# Side-chain changes in a minibinder against a Kentron ubiquitin-protein ligase

The target was a ubiquitin-protein ligase from Candidatus Kentron sp. TC, possibly just one domain of the full protein.

Target sequence: MADIRTIRLKNEYEQMNNLARQGDLISWKAASGTAPYVDGYLLTVKARTLTGPEPSYRDTHSIRVTIPYDYPNSAPKVQMLSSPYVYHPNWYTDGRWCHGSWNSSESLGDFVIRMIKTLFFDEEITNPGNSANGEAKNWYQNSRNKRYLPKPPAGYPDPTAVPTFKVKRKFKVSR

The site combined a helical stretch near the target's N-terminus, a loop containing Asn103 to Ser107, and an extended segment from Pro159 to Lys168. The binder had 69 residues and faced this site with two helices and their adjoining loops.

Starting binder: MFKLEKNMSKKNKEHFLEFLKKSVVNYFVYTELAKELGAEKSDYDYYKEAYEEAKQNLREFREQLRKLQ

This is the structural model for those sequences.
Amino acid sequence: MADIRTIRLKNEYEQMNNLARQGDLISWKAASGTAPYVDGYLLTVKARTLTGPEPSYRDTHSIRVTIPYDYPNSAPKVQMLSSPYVYHPNWYTDGRWCHGSWNSSESLGDFVIRMIKTLFFDEEITNPGNSANGEAKNWYQNSRNKRYLPKPPAGYPDPTAVPTFKVKRKFKVSR
Amino acid sequence: MFKLEKNMSKKNKEHFLEFLKKSVVNYFVYTELAKELGAEKSDYDYYKEAYEEAKQNLREFREQLRKLQ
């Protein structure tokens, strides 16, 4: 029987596929590992967000997600690859995401959605008290800058949504 | 066979048990909907196999926990 990491990786792969088929917010390709045991994801995220205090913006982000060898004991690591990096209280200036607390029951799908919510400055997820970028924290806490925050989407994809199945085609009309 | 790490906290054991239970439920639902919607055999077989595996993983983990208690 597979170990805990192997069981988690297979489930995470299912959830990442569920996310990718629910519109164009998230797409990905494997950066490491062999399906369904992918342990590195290269994401393309279509989320207009801040890249500087001017304000400046970027509409699409390339983000690497790496699953550590002791997963789920340690959280995945998230590194933005596209530059300029996101300007956000919880993102380091070198493009790493400070994910806050790690709960080993959290799925990769939920983790990725939580990460994407920071790009939209979701008020429940954005935590200036867990600051990774002090300049962005001060900028964010200035209420005059609220007008520059990106608008969130109507909703987020659900990592556990029902899959899309290939269905048998019927060409005959009975009776 | 699961190998439960001896330094796994009680909280982490509970978290993984909850994960396994959710996995069983999710794959059961996917399998039943694949059948109901007339999915191609390859899709149905994939989810059916995943469901059986999820059940086996849950059974084995519960047995590992029982041996440690």

All structures and outcomes here were computed, and none came from a binding experiment. Each variant was built on, and compared with, the best design so far, called the reference.

## 1. Glu53 to Asp

The binder's Glu53, in helix 2, formed a salt bridge with target Lys10. Shortening it to Asp was predicted to impair binding, so the starting design remained the reference.

Asp53 had no lasting contact with the target, and binder Tyr30 also lost its packing against target Val162. Asp has the same charge as Glu but is one methylene shorter, which probably left the lysine out of reach.

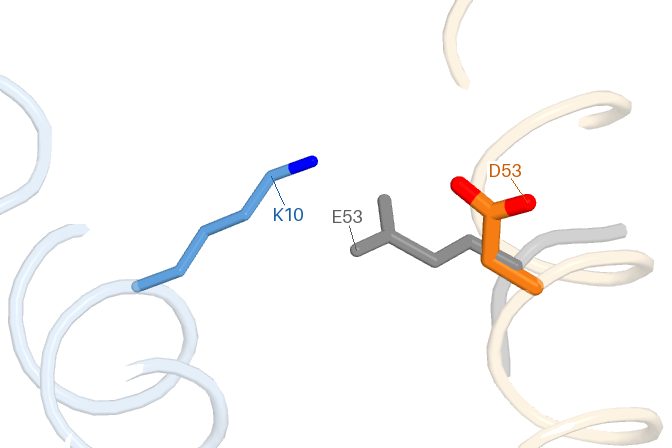
Binder Glu53 to Asp beside target Lys10, with the old side chain in gray, the new one in orange and target residues in blue. These views use one predicted model apiece and draw its polar contacts as dashes; the text counts only contacts that most of the models share.

## 2. His15 to Tyr, Ser23 to Ala and Glu40 to Met

In binder helix 1, His15 hydrogen-bonded to target Asn103 and Ser104 and lay against both and Ser105, while Ser23 only grazed target Asn11. Glu40, in the connecting loop, shared a backbone hydrogen bond with target Lys166 and rested against it and Lys168. Predicted affinity decreased, and the set was dropped.

Tyr15 kept the packing without the hydrogen bonds, and Ala23 stayed peripheral. Met40 kept the backbone bond but touched Val167 in place of Lys168. No single mutation could be blamed, since they arrived together.

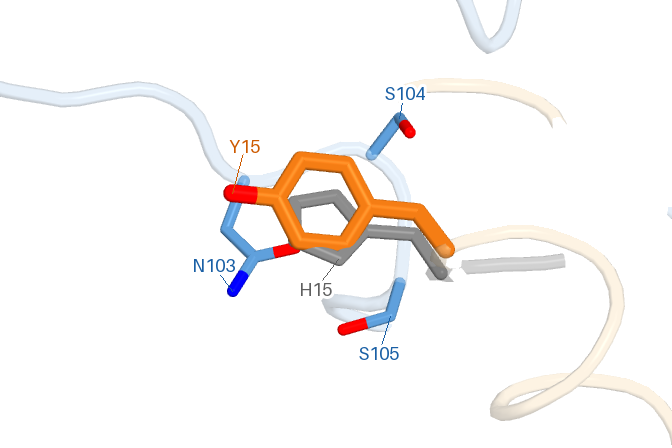
Binder His15 to Tyr near target Asn103, Ser104 and Ser105.

## 3. Tyr47 to Arg

Tyr47, in binder helix 2, hydrogen-bonded to target Glu14 and set its ring against Pro163 and Phe165. Arg was expected to reduce affinity sharply and was not kept.

The variant could not be placed on the target with confidence, so its contacts were unknown. Although Arg might seem a natural partner for Glu14, a flexible, charged chain was plausibly a poor substitute for a ring on this nonpolar patch.

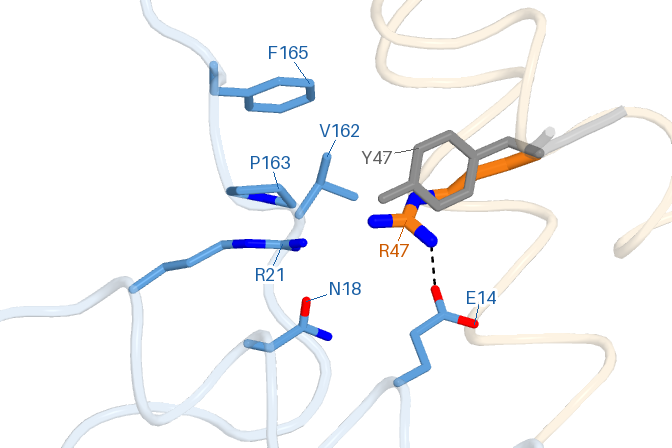
Binder Tyr47 to Arg among target Glu14, Asn18, Arg21, Val162, Pro163 and Phe165.

## 4. Glu40 to Arg

This mutation reversed the charge of the binder loop residue lying against target Lys166 and Lys168. Computed binding went down, and the reference stood.

Arg40 preserved the backbone hydrogen bond and packing with Lys166, but brought a positive charge close to that lysine, making repulsion the likely cause. Its contact with Lys168 disappeared, as did the one between binder Glu60 and target Met1.

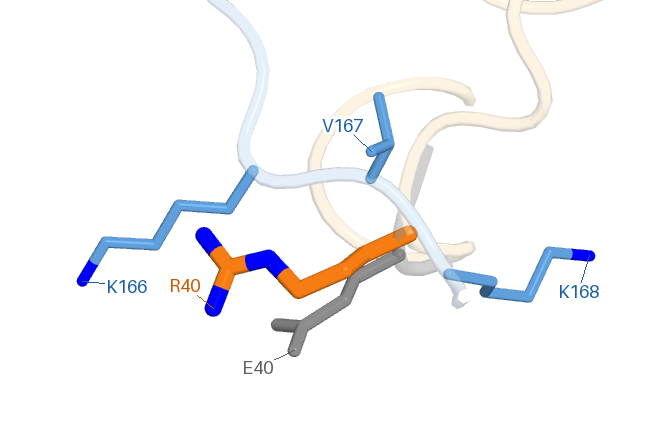
Binder Glu40 to Arg next to target Lys166, Val167 and Lys168.

## 5. Leu37 to Met

Leu37, at the end of binder helix 1, leaned on target Phe165. Met was predicted to improve binding, and this variant became the reference.

Met37 touched the same phenylalanine, so the contacts alone did not explain the gain. A longer, unbranched side chain may have settled against the ring more easily than Leu.

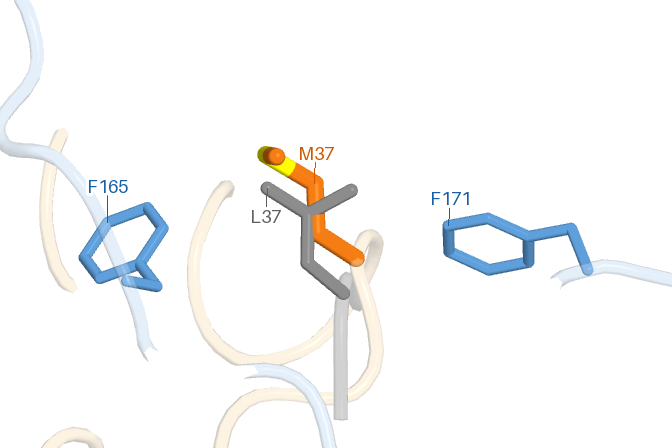
Binder Leu37 to Met with target Phe165 and Phe171.

## 6. Ala39 to Gln

The small Ala39, in the binder's connecting loop, also sat against target Phe165. With Gln there, predicted affinity decreased steeply, and Ala was retained.

Gln39 still touched Phe165 and added a hydrogen bond to the Lys166 backbone. Other contacts shifted too: binder Tyr30 gained a hydrogen bond to target Asn18, while distant His15 lost packing on target Asn103 and Ser104 and a bond to the Ser104 backbone. The larger side chain may have crowded the loop and displaced the binder, at a cost the added bonds could not repay.

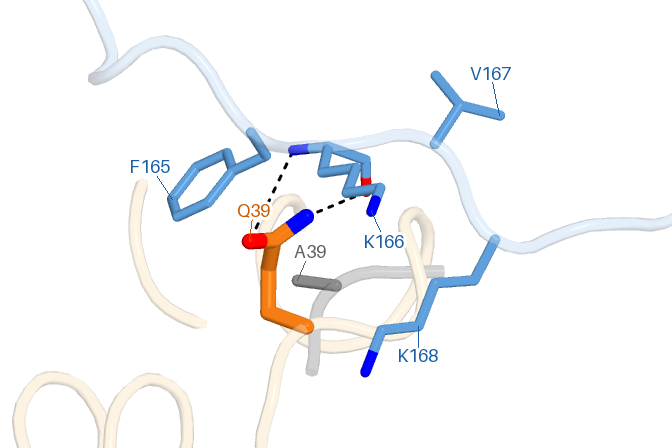
Binder Ala39 to Gln alongside target Phe165, Lys166, Val167 and Lys168.

## 7. Phe19 to Tyr

Phe19, in binder helix 1, lay against target Arg8 and Asn11. Adding a hydroxyl to its ring was expected to enhance affinity greatly, and Tyr19 joined the reference.

Tyr19 held the old contacts, extended its packing to target Glu12 and Ser107, and hydrogen-bonded to Glu12. Binder Tyr27 also gained a hydrogen bond to target Asn11, and Tyr30 packed against target Thr160. The hydroxyl apparently supplied a donor for a nearby carboxylate without sacrificing the ring's fit.

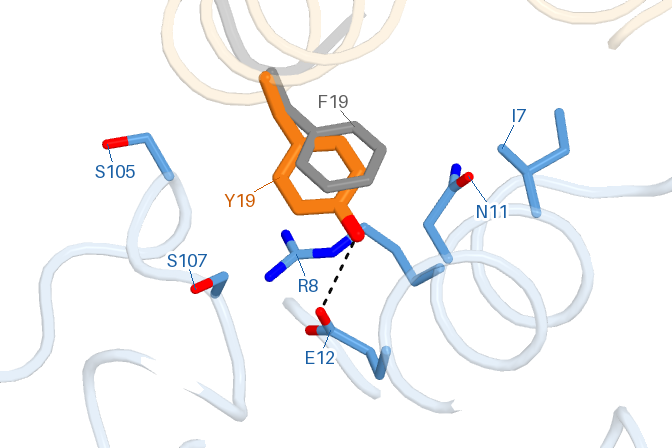
Binder Phe19 to Tyr amid target Ile7, Arg8, Asn11, Glu12, Ser105 and Ser107.

## 8. Glu60 to Val

Glu60, late in binder helix 2, touched target Met1. Val left computed binding essentially unchanged and was not adopted.

Val60 made no persistent target contact. This suggested that touching the target's first residue, where chains are often mobile, contributed little.

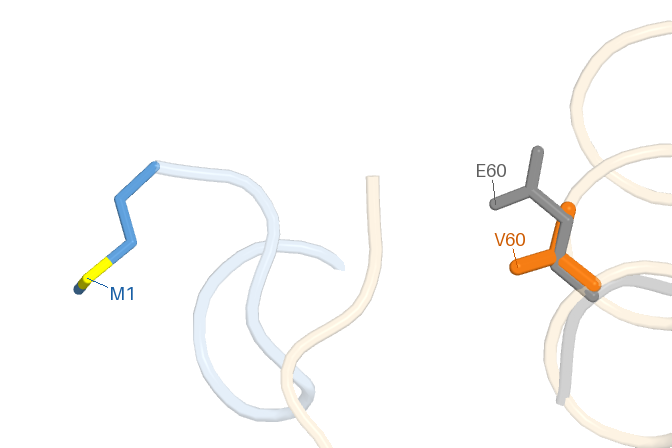
Binder Glu60 to Val near target Met1.

## 9. Lys22 to Arg, Leu33 to Lys and Ala50 to Leu

Neither Lys22 in binder helix 1 nor Ala50 in helix 2 engaged the target consistently. Leu33, in helix 1, rested on target Val162 and Phe165. Predicted affinity increased, and all three mutations were carried forward.

Arg22 hydrogen-bonded to the backbone of target Ser105, Leu50 packed against target Glu14, and Lys33 kept its predecessor's partners, presumably through its aliphatic stem. Binder Tyr27, Tyr46 and Glu53 gained packing on target Asn11, Glu14 and Lys10, respectively, while Tyr47 lost its hydrogen bond to Glu14. Longer side chains may have closed gaps at the interface, but no mutation was isolated to earn the credit.

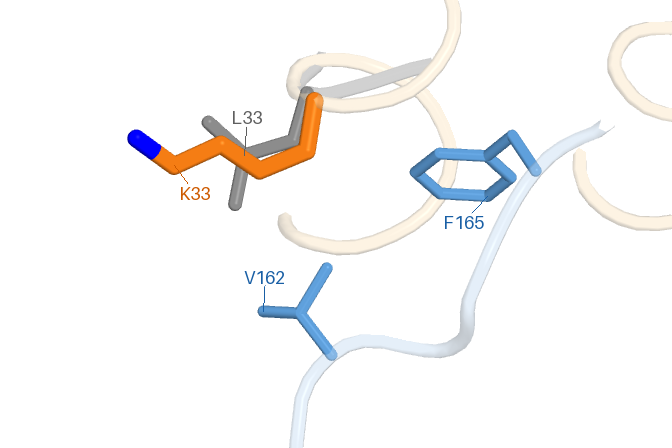
Binder Leu33 to Lys against target Val162 and Phe165.

## 10. Asn12 to Asp

Asn12, early in binder helix 1, hydrogen-bonded to target Ser104. Asp was expected neither to help nor to hurt, so Asn stayed.

Asp12 made a hydrogen bond to the same serine. The two side chains are similar in shape, and the added charge seemed to matter little here.

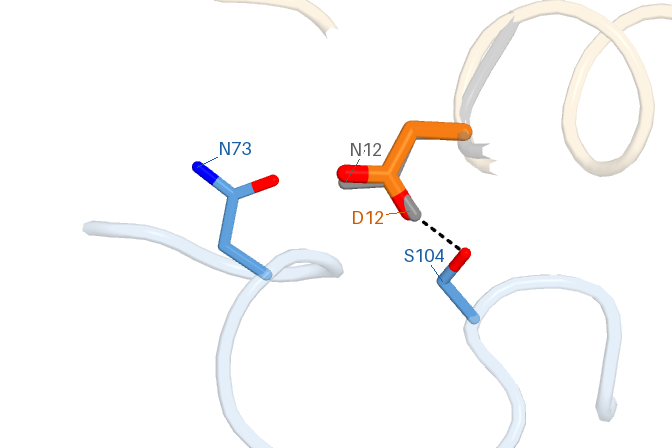
Binder Asn12 to Asp near target Asn73 and Ser104.

## 11. His15 to Gly

In the reference, binder His15 hydrogen-bonded to target Asn103 and Ser104 and packed against Ser104 and Ser105. Removing the side chain had no clear effect on predicted affinity, and the reference was unchanged.

Gly15 merely brushed that loop. Binder Asn12 traded its earlier hydrogen bond to Ser104 for packing and a backbone-mediated bond, while binder Phe16 gained a backbone bond to Ser104 and lost contact with target Ile7. This rearrangement may have compensated, or the histidine's bonds may have been worth little.

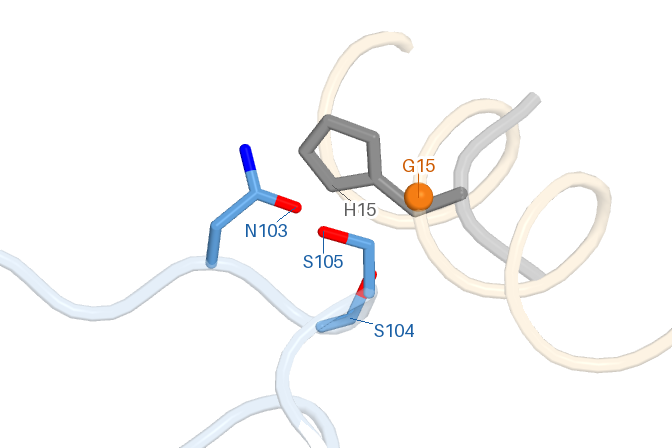
Binder His15 to Gly facing target Asn103, Ser104 and Ser105.

## 12. Glu60 to Val

This mutation recurred on the updated reference, where binder Glu60 still touched target Met1. Predicted affinity held level, and Glu remained.

Val60 again had no stable partner on the target, supporting the view that this contact was dispensable.

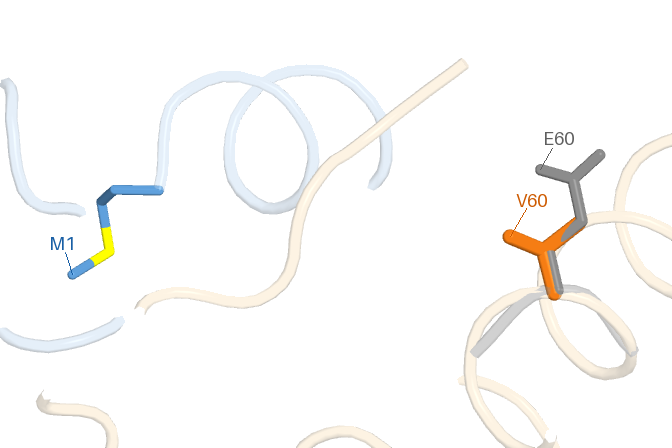
Binder Glu60 to Val beside target Met1.

## 13. Phe16 to Met

Phe16, in binder helix 1, covered target Ile4, Ile7 and Arg8. Computed binding was about the same with Met, which was not carried forward.

Met16 kept Ile4 and Arg8 but let go of Ile7. A sizeable nonpolar side chain seemed sufficient here, whether aromatic or not.

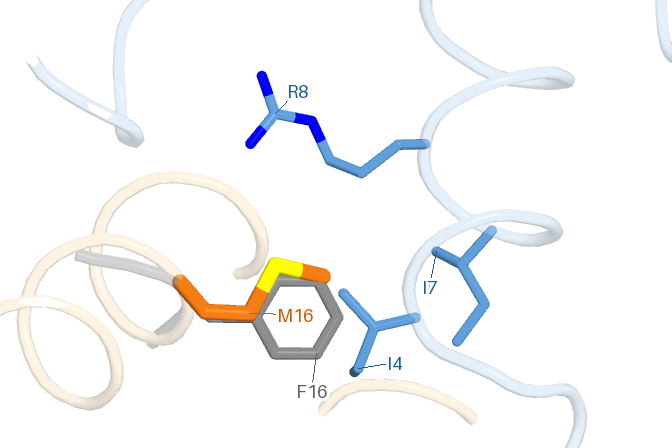
Binder Phe16 to Met against target Ile4, Ile7 and Arg8.

## 14. Met37 to Gln

Binder Met37 lay against target Phe165 at the end of helix 1. Gln was predicted to leave binding much as it was, so the reference kept Met.

Gln37 packed on the same ring. Because Gln is polar but resembles Met in length and flexibility, shape probably mattered more than hydrophobicity at this position.

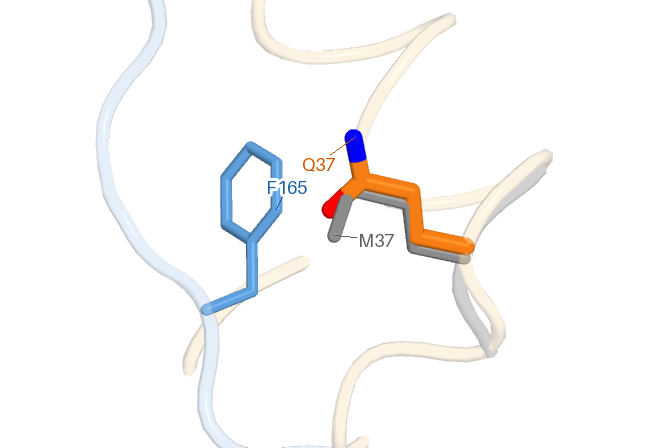
Binder Met37 to Gln next to target Phe165.

## 15. Glu40 to Ala

Binder Glu40 still had its backbone hydrogen bond to target Lys166 and its packing against Lys166 and Lys168. Trimming it to Ala made no appreciable difference to predicted affinity, and Glu was retained.

Ala40 lost Lys168 but kept both interactions with Lys166, while binder Asp43 gained a salt bridge to that lysine and packing against it and Phe165. The acid at position 40 thus appeared optional, perhaps because Asp43 could stand in. That pointed to the added positive charge as the problem with Arg.

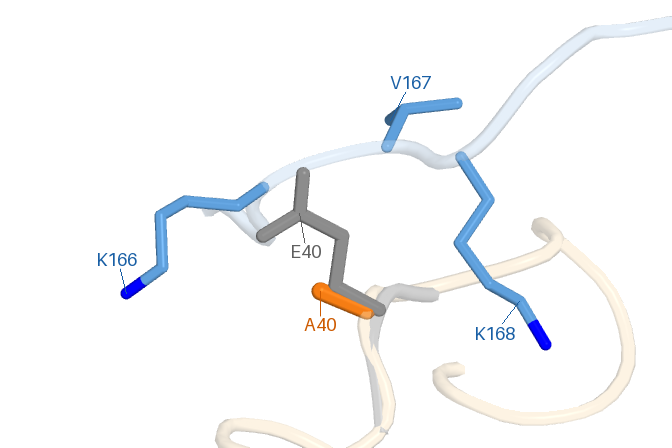
Binder Glu40 to Ala alongside target Lys166, Val167 and Lys168.

## 16. Asn12 to Leu

Here the binder's Asn12, hydrogen-bonded to target Ser104, became nonpolar. Computed binding stayed roughly even, and the mutation was not taken up.

Leu12 lost the bond and only skimmed target Pro72, Asn73 and Ser104. Together with the Asp result, this suggested a tolerant position at the rim of the interface.

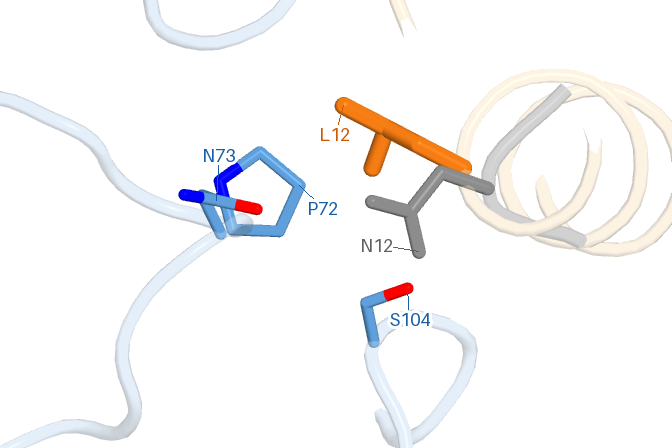
Binder Asn12 to Leu near target Pro72, Asn73 and Ser104.

## The best design and what the target favored

The best design was variant 9, carrying Phe19 to Tyr, Lys22 to Arg, Leu33 to Lys, Leu37 to Met and Ala50 to Leu. Its interface was modelled with confidence, and its predicted affinity was far higher than that of the starting binder.

Final binder: MFKLEKNMSKKNKEHFLEYLKRSVVNYFVYTEKAKEMGAEKSDYDYYKELYEEAKQNLREFREQLRKLQ

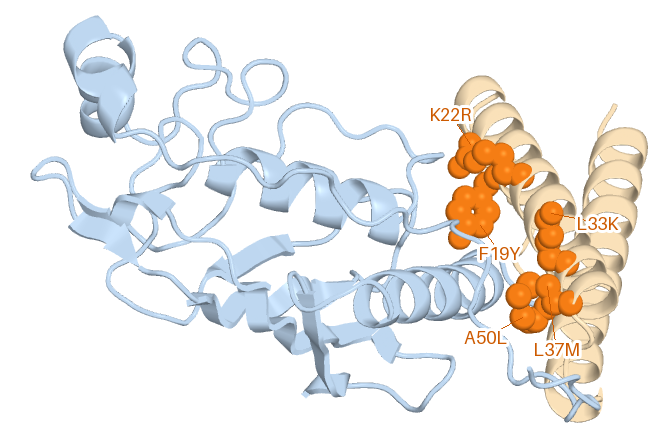
The final complex, with the target in pale blue, the binder in pale orange and side chains that differ from the start as orange spheres.

Along the target's N-terminal helical stretch, the predictions favored Tyr at binder position 19 to reach Glu12, and Glu at 53, long enough to pair with Lys10. Either Phe or Met served at 16. Arg22, Lys33 and Leu50 were supported only as a set.

Around target Pro163 and Phe165, they favored Tyr at binder position 47, a long unbranched side chain at 37 and a small one at 39. Binder Tyr27, Tyr30 and Tyr46 and the loop's backbone bonds to target Lys166 and Lys168 also lined the interface, although their importance was not directly tested. Binder positions 12 and 60 tolerated the replacements tried, and 15 accepted Gly.

The changes to avoid, going by the predictions, were a shorter acid at binder position 53, a positive charge at 40 and, above all, Arg at 47 or the added bulk of Gln at 39.